Engineer: The target is the CI repressor from Caldithrix abyssi: MQTKNVSEILERLKIAYNIKNDSRLADFLGVTRSTISTWKSRNSIDYDLVFAKCKNLNINWLLTGQGSMFLEPSPAGAVNDHTQEYQAKEQEIARLKKEIANLKEELKKIDKEDAADTLRLQALKNRIKELETENISLSNQIKLLKEIIIELKKA
The starting design is an 85-residue minibinder: SDDEAEDNAIISAEYEALLQKTLNIVREGNAGGGGSAETKSDYRAIIKEMLRFAQKVADTKISDEKKETIFRELNLIIQLLQQKL

Predicted starting complex, target first:
């Protein structure tokens, strides 16, 4: 489902809050009906207005239609174990490490001089570099996420 | 595909920069004692940037799984920021 269709996003918002039409949606958001029309014609929504009114709205559901409509509220000052929040990135890092190892082993087995093998060797080297760069980026993202959460949990 | 790989690299770099900016803003807010009008204005601005970034991610060609991961992480950070407002 494409997320650029503002009409679909607005329909999902109306569904989440049991709103019957665009006029009532405008009232709910504190905007005019003409603002809703402008959003549709520009194919663009002022999401800061939406999220100011719509607490715990799931970004994934709103933009793509997938997942639950709402998030569970995040408890302030509660137990700070957010290990599950990084789990997908750590799993991807592990997957990429295995793929890199497999590609490096394939690289070692290349022993031919023809042009096809030369191109394959070059493609493997490029792919390894891409995956190593991605792993570094994911590691940096995990580090930053942990630090942000720690800082935000400080009283 | 090449388009997916290119989009992934662009998104990853932009996300890392956004997270670094967020960390700087939150550290500055904590150093100033928190709760100031300037701190809250900064938090609202970074939430706005995160939502703009989420829209860009939704429109890219990266995998749905990668999109969902970024959205989950942004959902958490935005919720925590909103609690400081």
């Amino acid at each position: 489902m494409q997320t650029k269709n503002v009409s679909e996003i607005l329909e999902r918002l109306k569904i989440a809050y049991n709103i019957k039409n665009d006029s009532r949606l405008a009232d709910f958001l504190g905007v005019t009906r003409s603002t809703i029309s402008t959003w549709k014609s520009r194919n663009s929504i002022d999401y800061d207005l939406v999220f100011a009114k719509c607490k715990n709205l799931n970004i994934n559901w709103l933009l793509t239609g997938q997942g639950s409509m709402f998030l569970e509220p995040s408890p302030a000052g509660a137990v700070n174990d957010h290990t599950q929040e990084y789990q997908a990135k750590e799993q991807e890092i592990a997957r990429l490490k295995k793929e890199i190892a497999n590609l490096k082993e394939e690289l070692k087995k290349i022993d031919k001089e023809d042009a096809a093998d030369t191109l394959r060797l070059q493609a493997l080297k490029n792919r390894i570099k891409e995956l190593e760069t991605e792993n570094i980026s994911l590691s940096n993202q995990i580090k930053l996420l942990k630090e942000i959460i720690i800082e935000l949990k400080k009283a | 595909s090449d388009d997916e790989a290119e989009d992934n690299a662009i998104i990853s770099a932009e996300y890392e920069a956004l997270l670094q900016k967020t960390l700087n803003i939150v550290r500055e807010g904590n150093a100033g004692g928190g709760g100031s009008a300037e701190t809250k204005s900064d938090y609202r601005a970074i939430i706005k940037e995160m939502l703009r970034f989420a829209q860009k991610v939704a429109d890219t060609k990266i995998s749905d799984e990668k999109k969902e991961t970024i959205f989950r992480e942004l959902n958490l950070i935005i919720q925590l920021l909103q609690q400081k407002l």
What does the site look like?

Analyst: Binder helix 1 follows a target helix from E134 to L152, meeting polar residues and then a hydrophobic strip around L144, L145 and I148. Helix 2 lies by target Y47 and F51, while helix 3 reaches both regions and target A88 and K89. All structures and outcomes here come from comparing computed models, not from measurements.

Engineer: What do the binder edits V26I, A54K, T60S and T69R do together?

Analyst: The ranking stays about level, so the starting design remains the template, our running best. I26 keeps valine's contacts with target E151 and L152, and R69 adds a hydrogen bond to target Q141. However, the pose shifts and helix 1 loses hydrogen bonds to target E134 and N140, perhaps offsetting that gain.

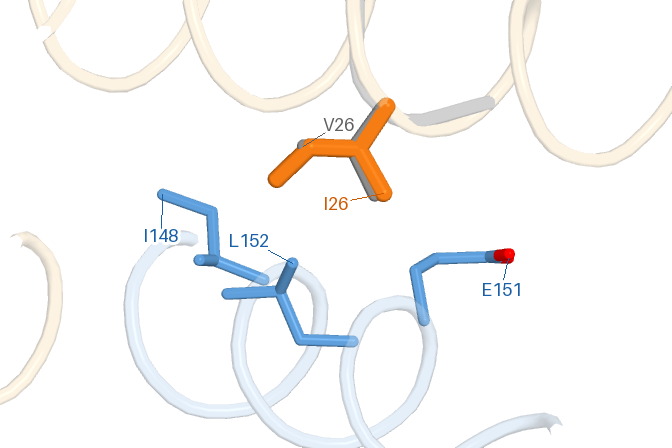
V26I by target I148, E151 and L152, with the old binder overlaid on the new pose (old side chain gray, new orange, target blue). The close-ups each come from a single predicted structure, whose polar contacts are dashed; some don't hold up in repeat predictions, and the text doesn't count them.

Engineer: And T69I alone, in helix 3?

Analyst: The calculation has no real preference. Threonine grazes target A88 and K89, whereas isoleucine rests against A88, apparently too little to matter here.

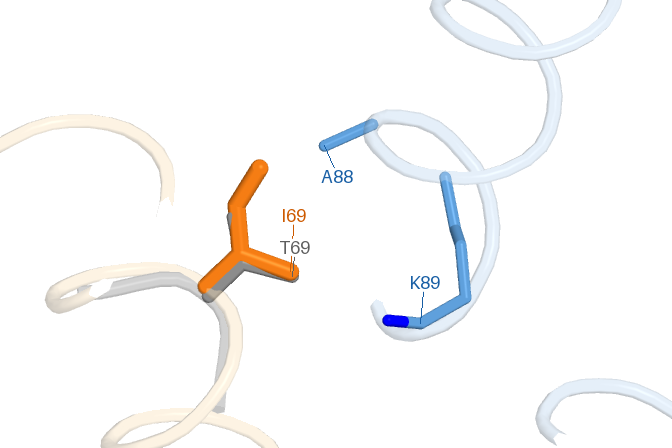
T69I beside target A88 and K89.

Engineer: What about I77V, further along that helix?

Analyst: It roughly ties with the template. The shorter valine lets go of target L145 but still reaches I148.

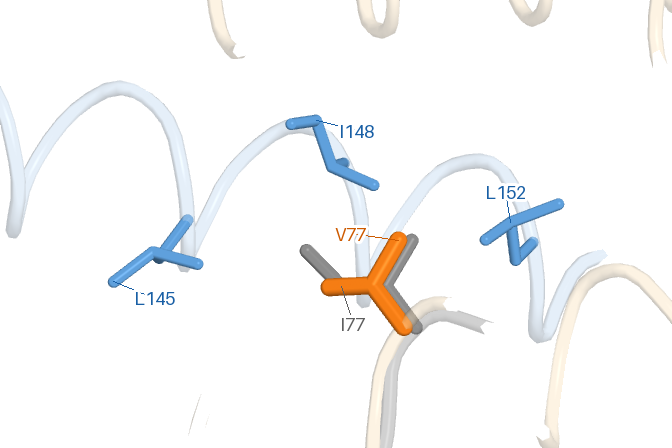
I77V near target L145, I148 and L152.

Engineer: How does L81I fare?

Analyst: Its rank is essentially unchanged. Either isomer gives helix 3 a hydrophobic contact with target L152.

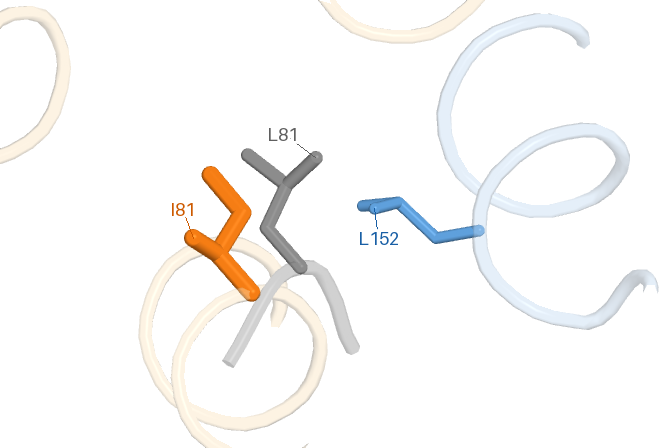
L81I beside target L152.

Engineer: What happens with L51K in helix 2?

Analyst: It is neither favored nor disfavored. Leucine nestles against target Y47, F51 and I59, while lysine only brushes F51. The contacts don't explain why that loss is tolerated.

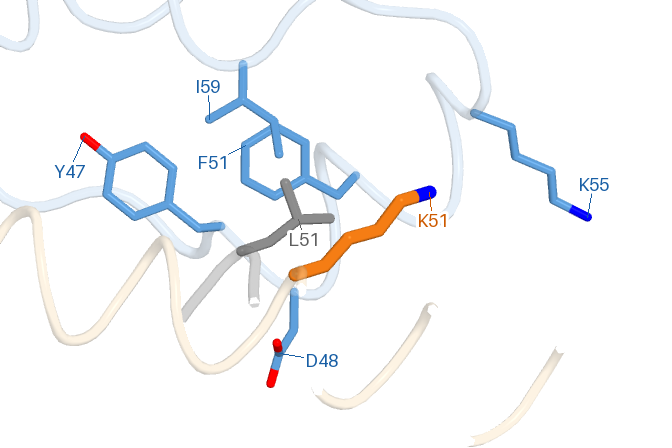
L51K near target Y47, F51 and I59.

Engineer: And E16R, L23E, L76Q and Q79R?

Analyst: This trial ranks far lower, and the binder cannot be placed reliably. In the template, L23 and L76 cover target I148 and I149 respectively, while E16 and Q79 hydrogen-bond to target N140 and N56. Making the leucines polar while replacing those hydrogen-bonding groups plausibly disrupts helices 1 and 3 together.

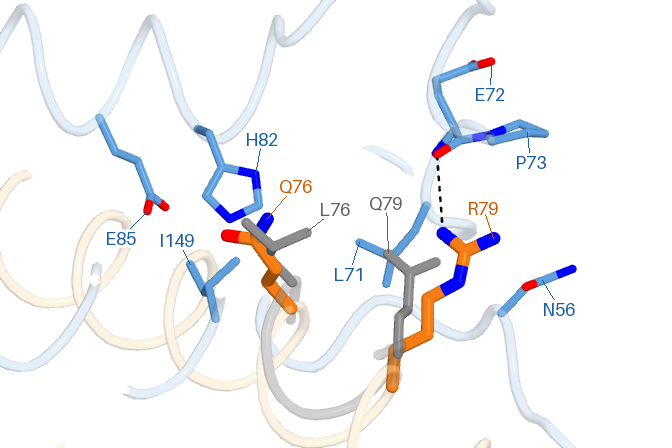
Q79R and L76Q with target N56, L71, H82 and I149.

Engineer: What of L19R, A54D, Q55D and L80D?

Analyst: The calculation strongly disfavors them and yields no dependable pose. L19 in helix 1 normally sits among target Q141, L144, L145 and I148, and L80 in helix 3 against target I149 and L152. Burying charges there is probably costly, though the new aspartates in helix 2 may contribute.

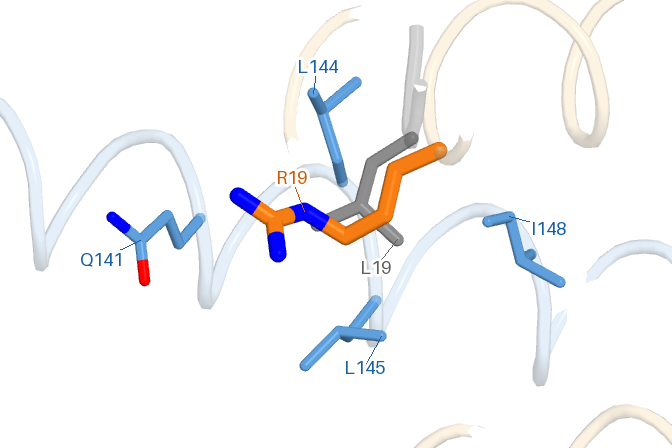
L19R with target Q141, L144, L145 and I148.

Engineer: How about L19E, K66M, R72Q and K84S?

Analyst: That set ranks lower. E19 puts a carboxylate on the hydrophobic strip and loses target L145. In helix 3, M66 gives up the salt bridge to target E134, and S84 loses lysine's hydrogen bonds to the target backbone at L152 and K154. Any of these could matter.

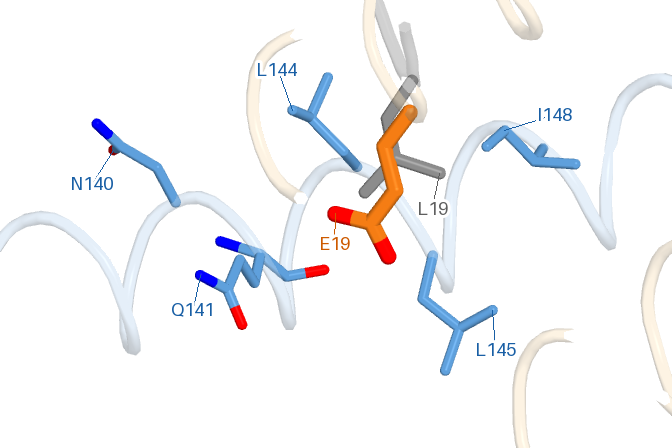
L19E near target Q141, L144, L145 and I148.

Engineer: And Y15W, L19H, V26E and D59S?

Analyst: They are disfavored. W15 and H19 keep their predecessors' partners, but H19 and E26 bring polar groups against target I148, which may suit it poorly. S59 also drops helix 2 contacts with target T3 and K4.

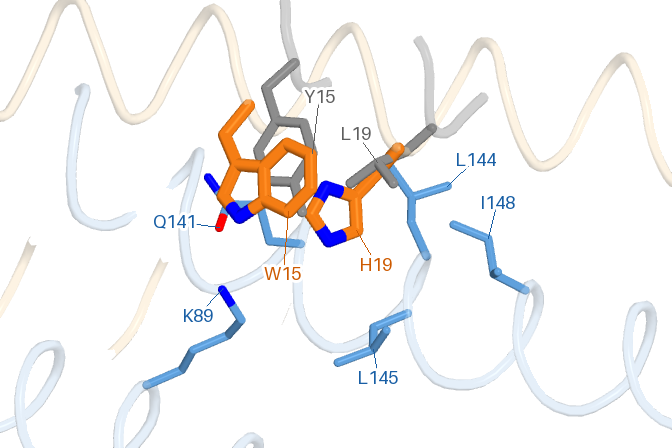
L19H and Y15W near target Q141, L144, L145 and I148.

Engineer: What comes of L23K, R27M, A54T and D64N?

Analyst: The design ranks below the template. In helix 1, K23 gains a salt bridge to target E147, but M27 forfeits arginine's bridges to target E147 and E151. That may be a poor trade beside these acidic residues.

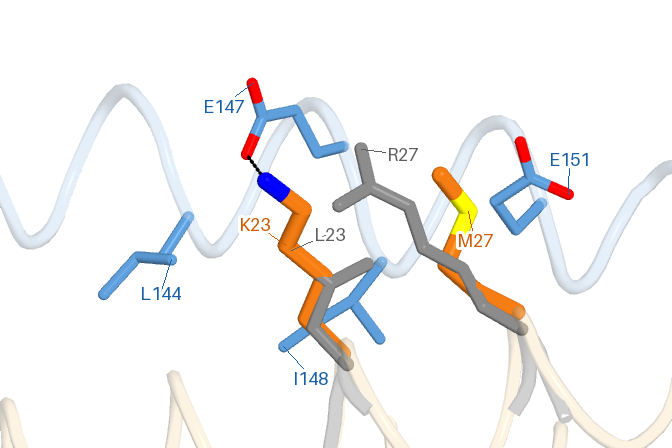
L23K and R27M by target E147, I148 and E151.

Engineer: What about A5R, N8T, S12N and L81S?

Analyst: This combination is favored and becomes the template. In helix 1, R5 forms a salt bridge to target E130 where alanine had no stable contact, despite lying near the like-charged target R127. N12 hydrogen-bonds to target Q141, which serine only skimmed. These gains may outweigh T8 losing the hydrogen bond to target E134 and S81 withdrawing from target L152, but no edit is tested alone.

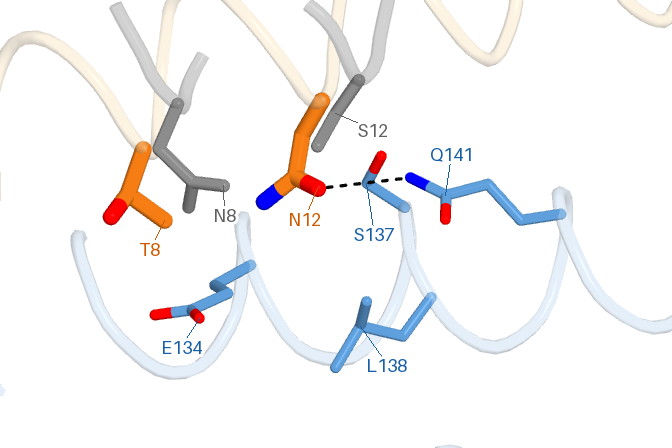
S12N and N8T near target E134, S137 and Q141.

Engineer: On that template, what do R5K, L23V, I78N and L80V do?

Analyst: They lower the ranking. K5 loses the bridge to target E130 while remaining near R127. In helix 3, polar N78 largely abandons isoleucine's packing against target F51 and I59. Both valines keep the leucines' partners, so the other two edits seem likelier causes.

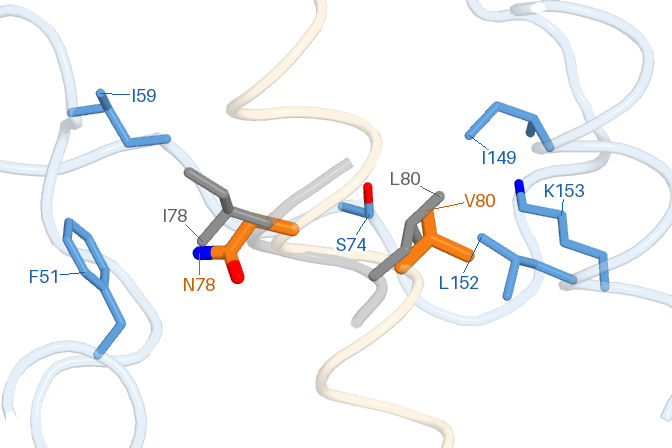
L80V and I78N with target F51, I59, I149 and L152.

Engineer: And Y15N, L23I, R44Y and E73D?

Analyst: The calculation disfavors this group. N15 trades aromatic packing against target Q141 for a hydrogen bond, and Y44 grazes target A52 instead of D48. I23 retains the old contacts and D73 still pairs with target K89, so no clear cause emerges.

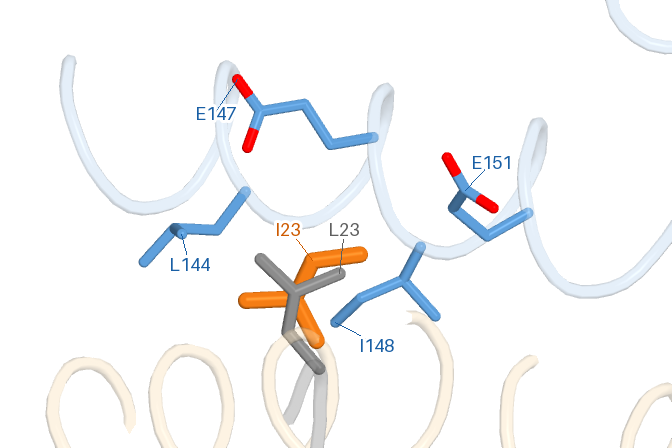
L23I beside target L144, E147, I148 and E151.

Engineer: How do D2E, K48A, L51K and Q83E compare?

Analyst: They come out about even with the template. A48 leaves target D48, K51 sheds most of leucine's packing, and E83 loses a hydrogen bond to the backbone of target S74. Those contacts appear dispensable.

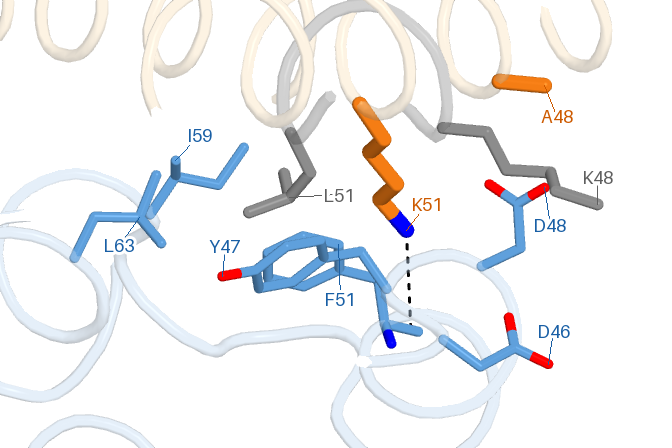
L51K and K48A near target Y47, D48, F51 and I59.

Engineer: What does R44E do, in helix 2?

Analyst: It ranks lower. Arginine lies at the edge of target D48, while glutamate has no lasting contact, and binder I47 loses its packing against target F51. Charge repulsion is a possible reason, though such a faint contact cannot establish it.

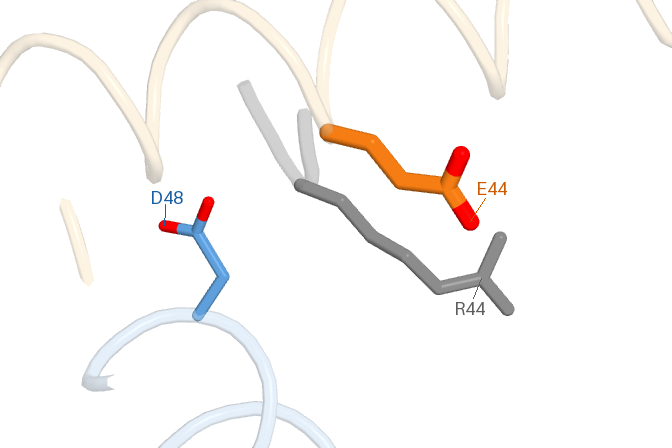
R44E near target D48.

Engineer: And T69I on this template?

Analyst: It ranks far higher and is carried forward. Threonine here contacts target A88, while isoleucine spans A88 and K89, plausibly using the lysine's hydrocarbon stem. Binder E73 also regains packing against target K89, lost when the template changed. The same edit was neutral on the starting design, so its benefit depends on the background, perhaps through that repair.

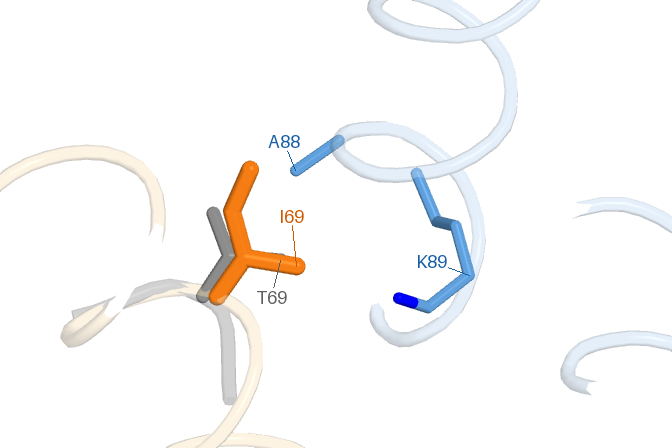
T69I beside target A88 and K89.

Engineer: Which design is best overall?

Analyst: The one carrying A5R, N8T, S12N, T69I and L81S, which ranks far above the start and has a confidently predicted interface: SDDEREDTAIINAEYEALLQKTLNIVREGNAGGGGSAETKSDYRAIIKEMLRFAQKVADTKISDEKKEIIFRELNLIIQLSQQKL

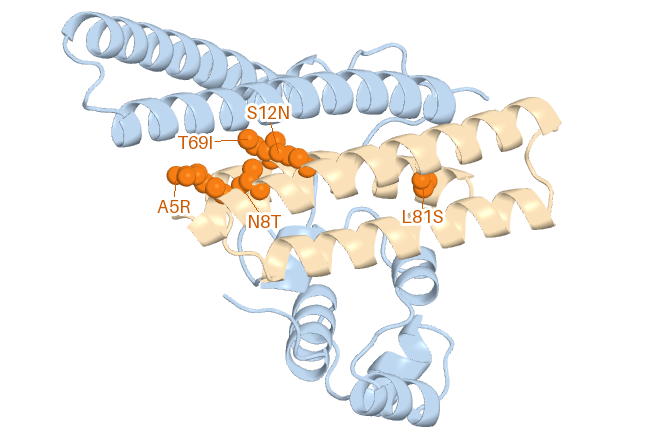
The final complex, with the target pale blue, the binder pale orange and side chains that differ from the start as orange spheres.

Engineer: So what does this target want from a binder?

Analyst: The predictions favor hydrophobic side chains at binder positions 19, 23, 76 and 80 along the target strip from L144 to L152, and at 78 against target F51 and I59. Around that core they favor matched polar partners: R5 for target E130, N12 for target Q141, R27 for target E147 and E151, and K84 for the target backbone. These preferences are inferred from grouped edits. Only isoleucine at 69, against target A88 and K89, shows a gain as a single edit, and only with the other retained edits present.

Binder positions 48, 51, 77 and 81 tolerate the substitutions tried. The calculation argues against glutamate at 44, and against combinations that put charged or polar groups into the hydrophobic core, especially at position 19.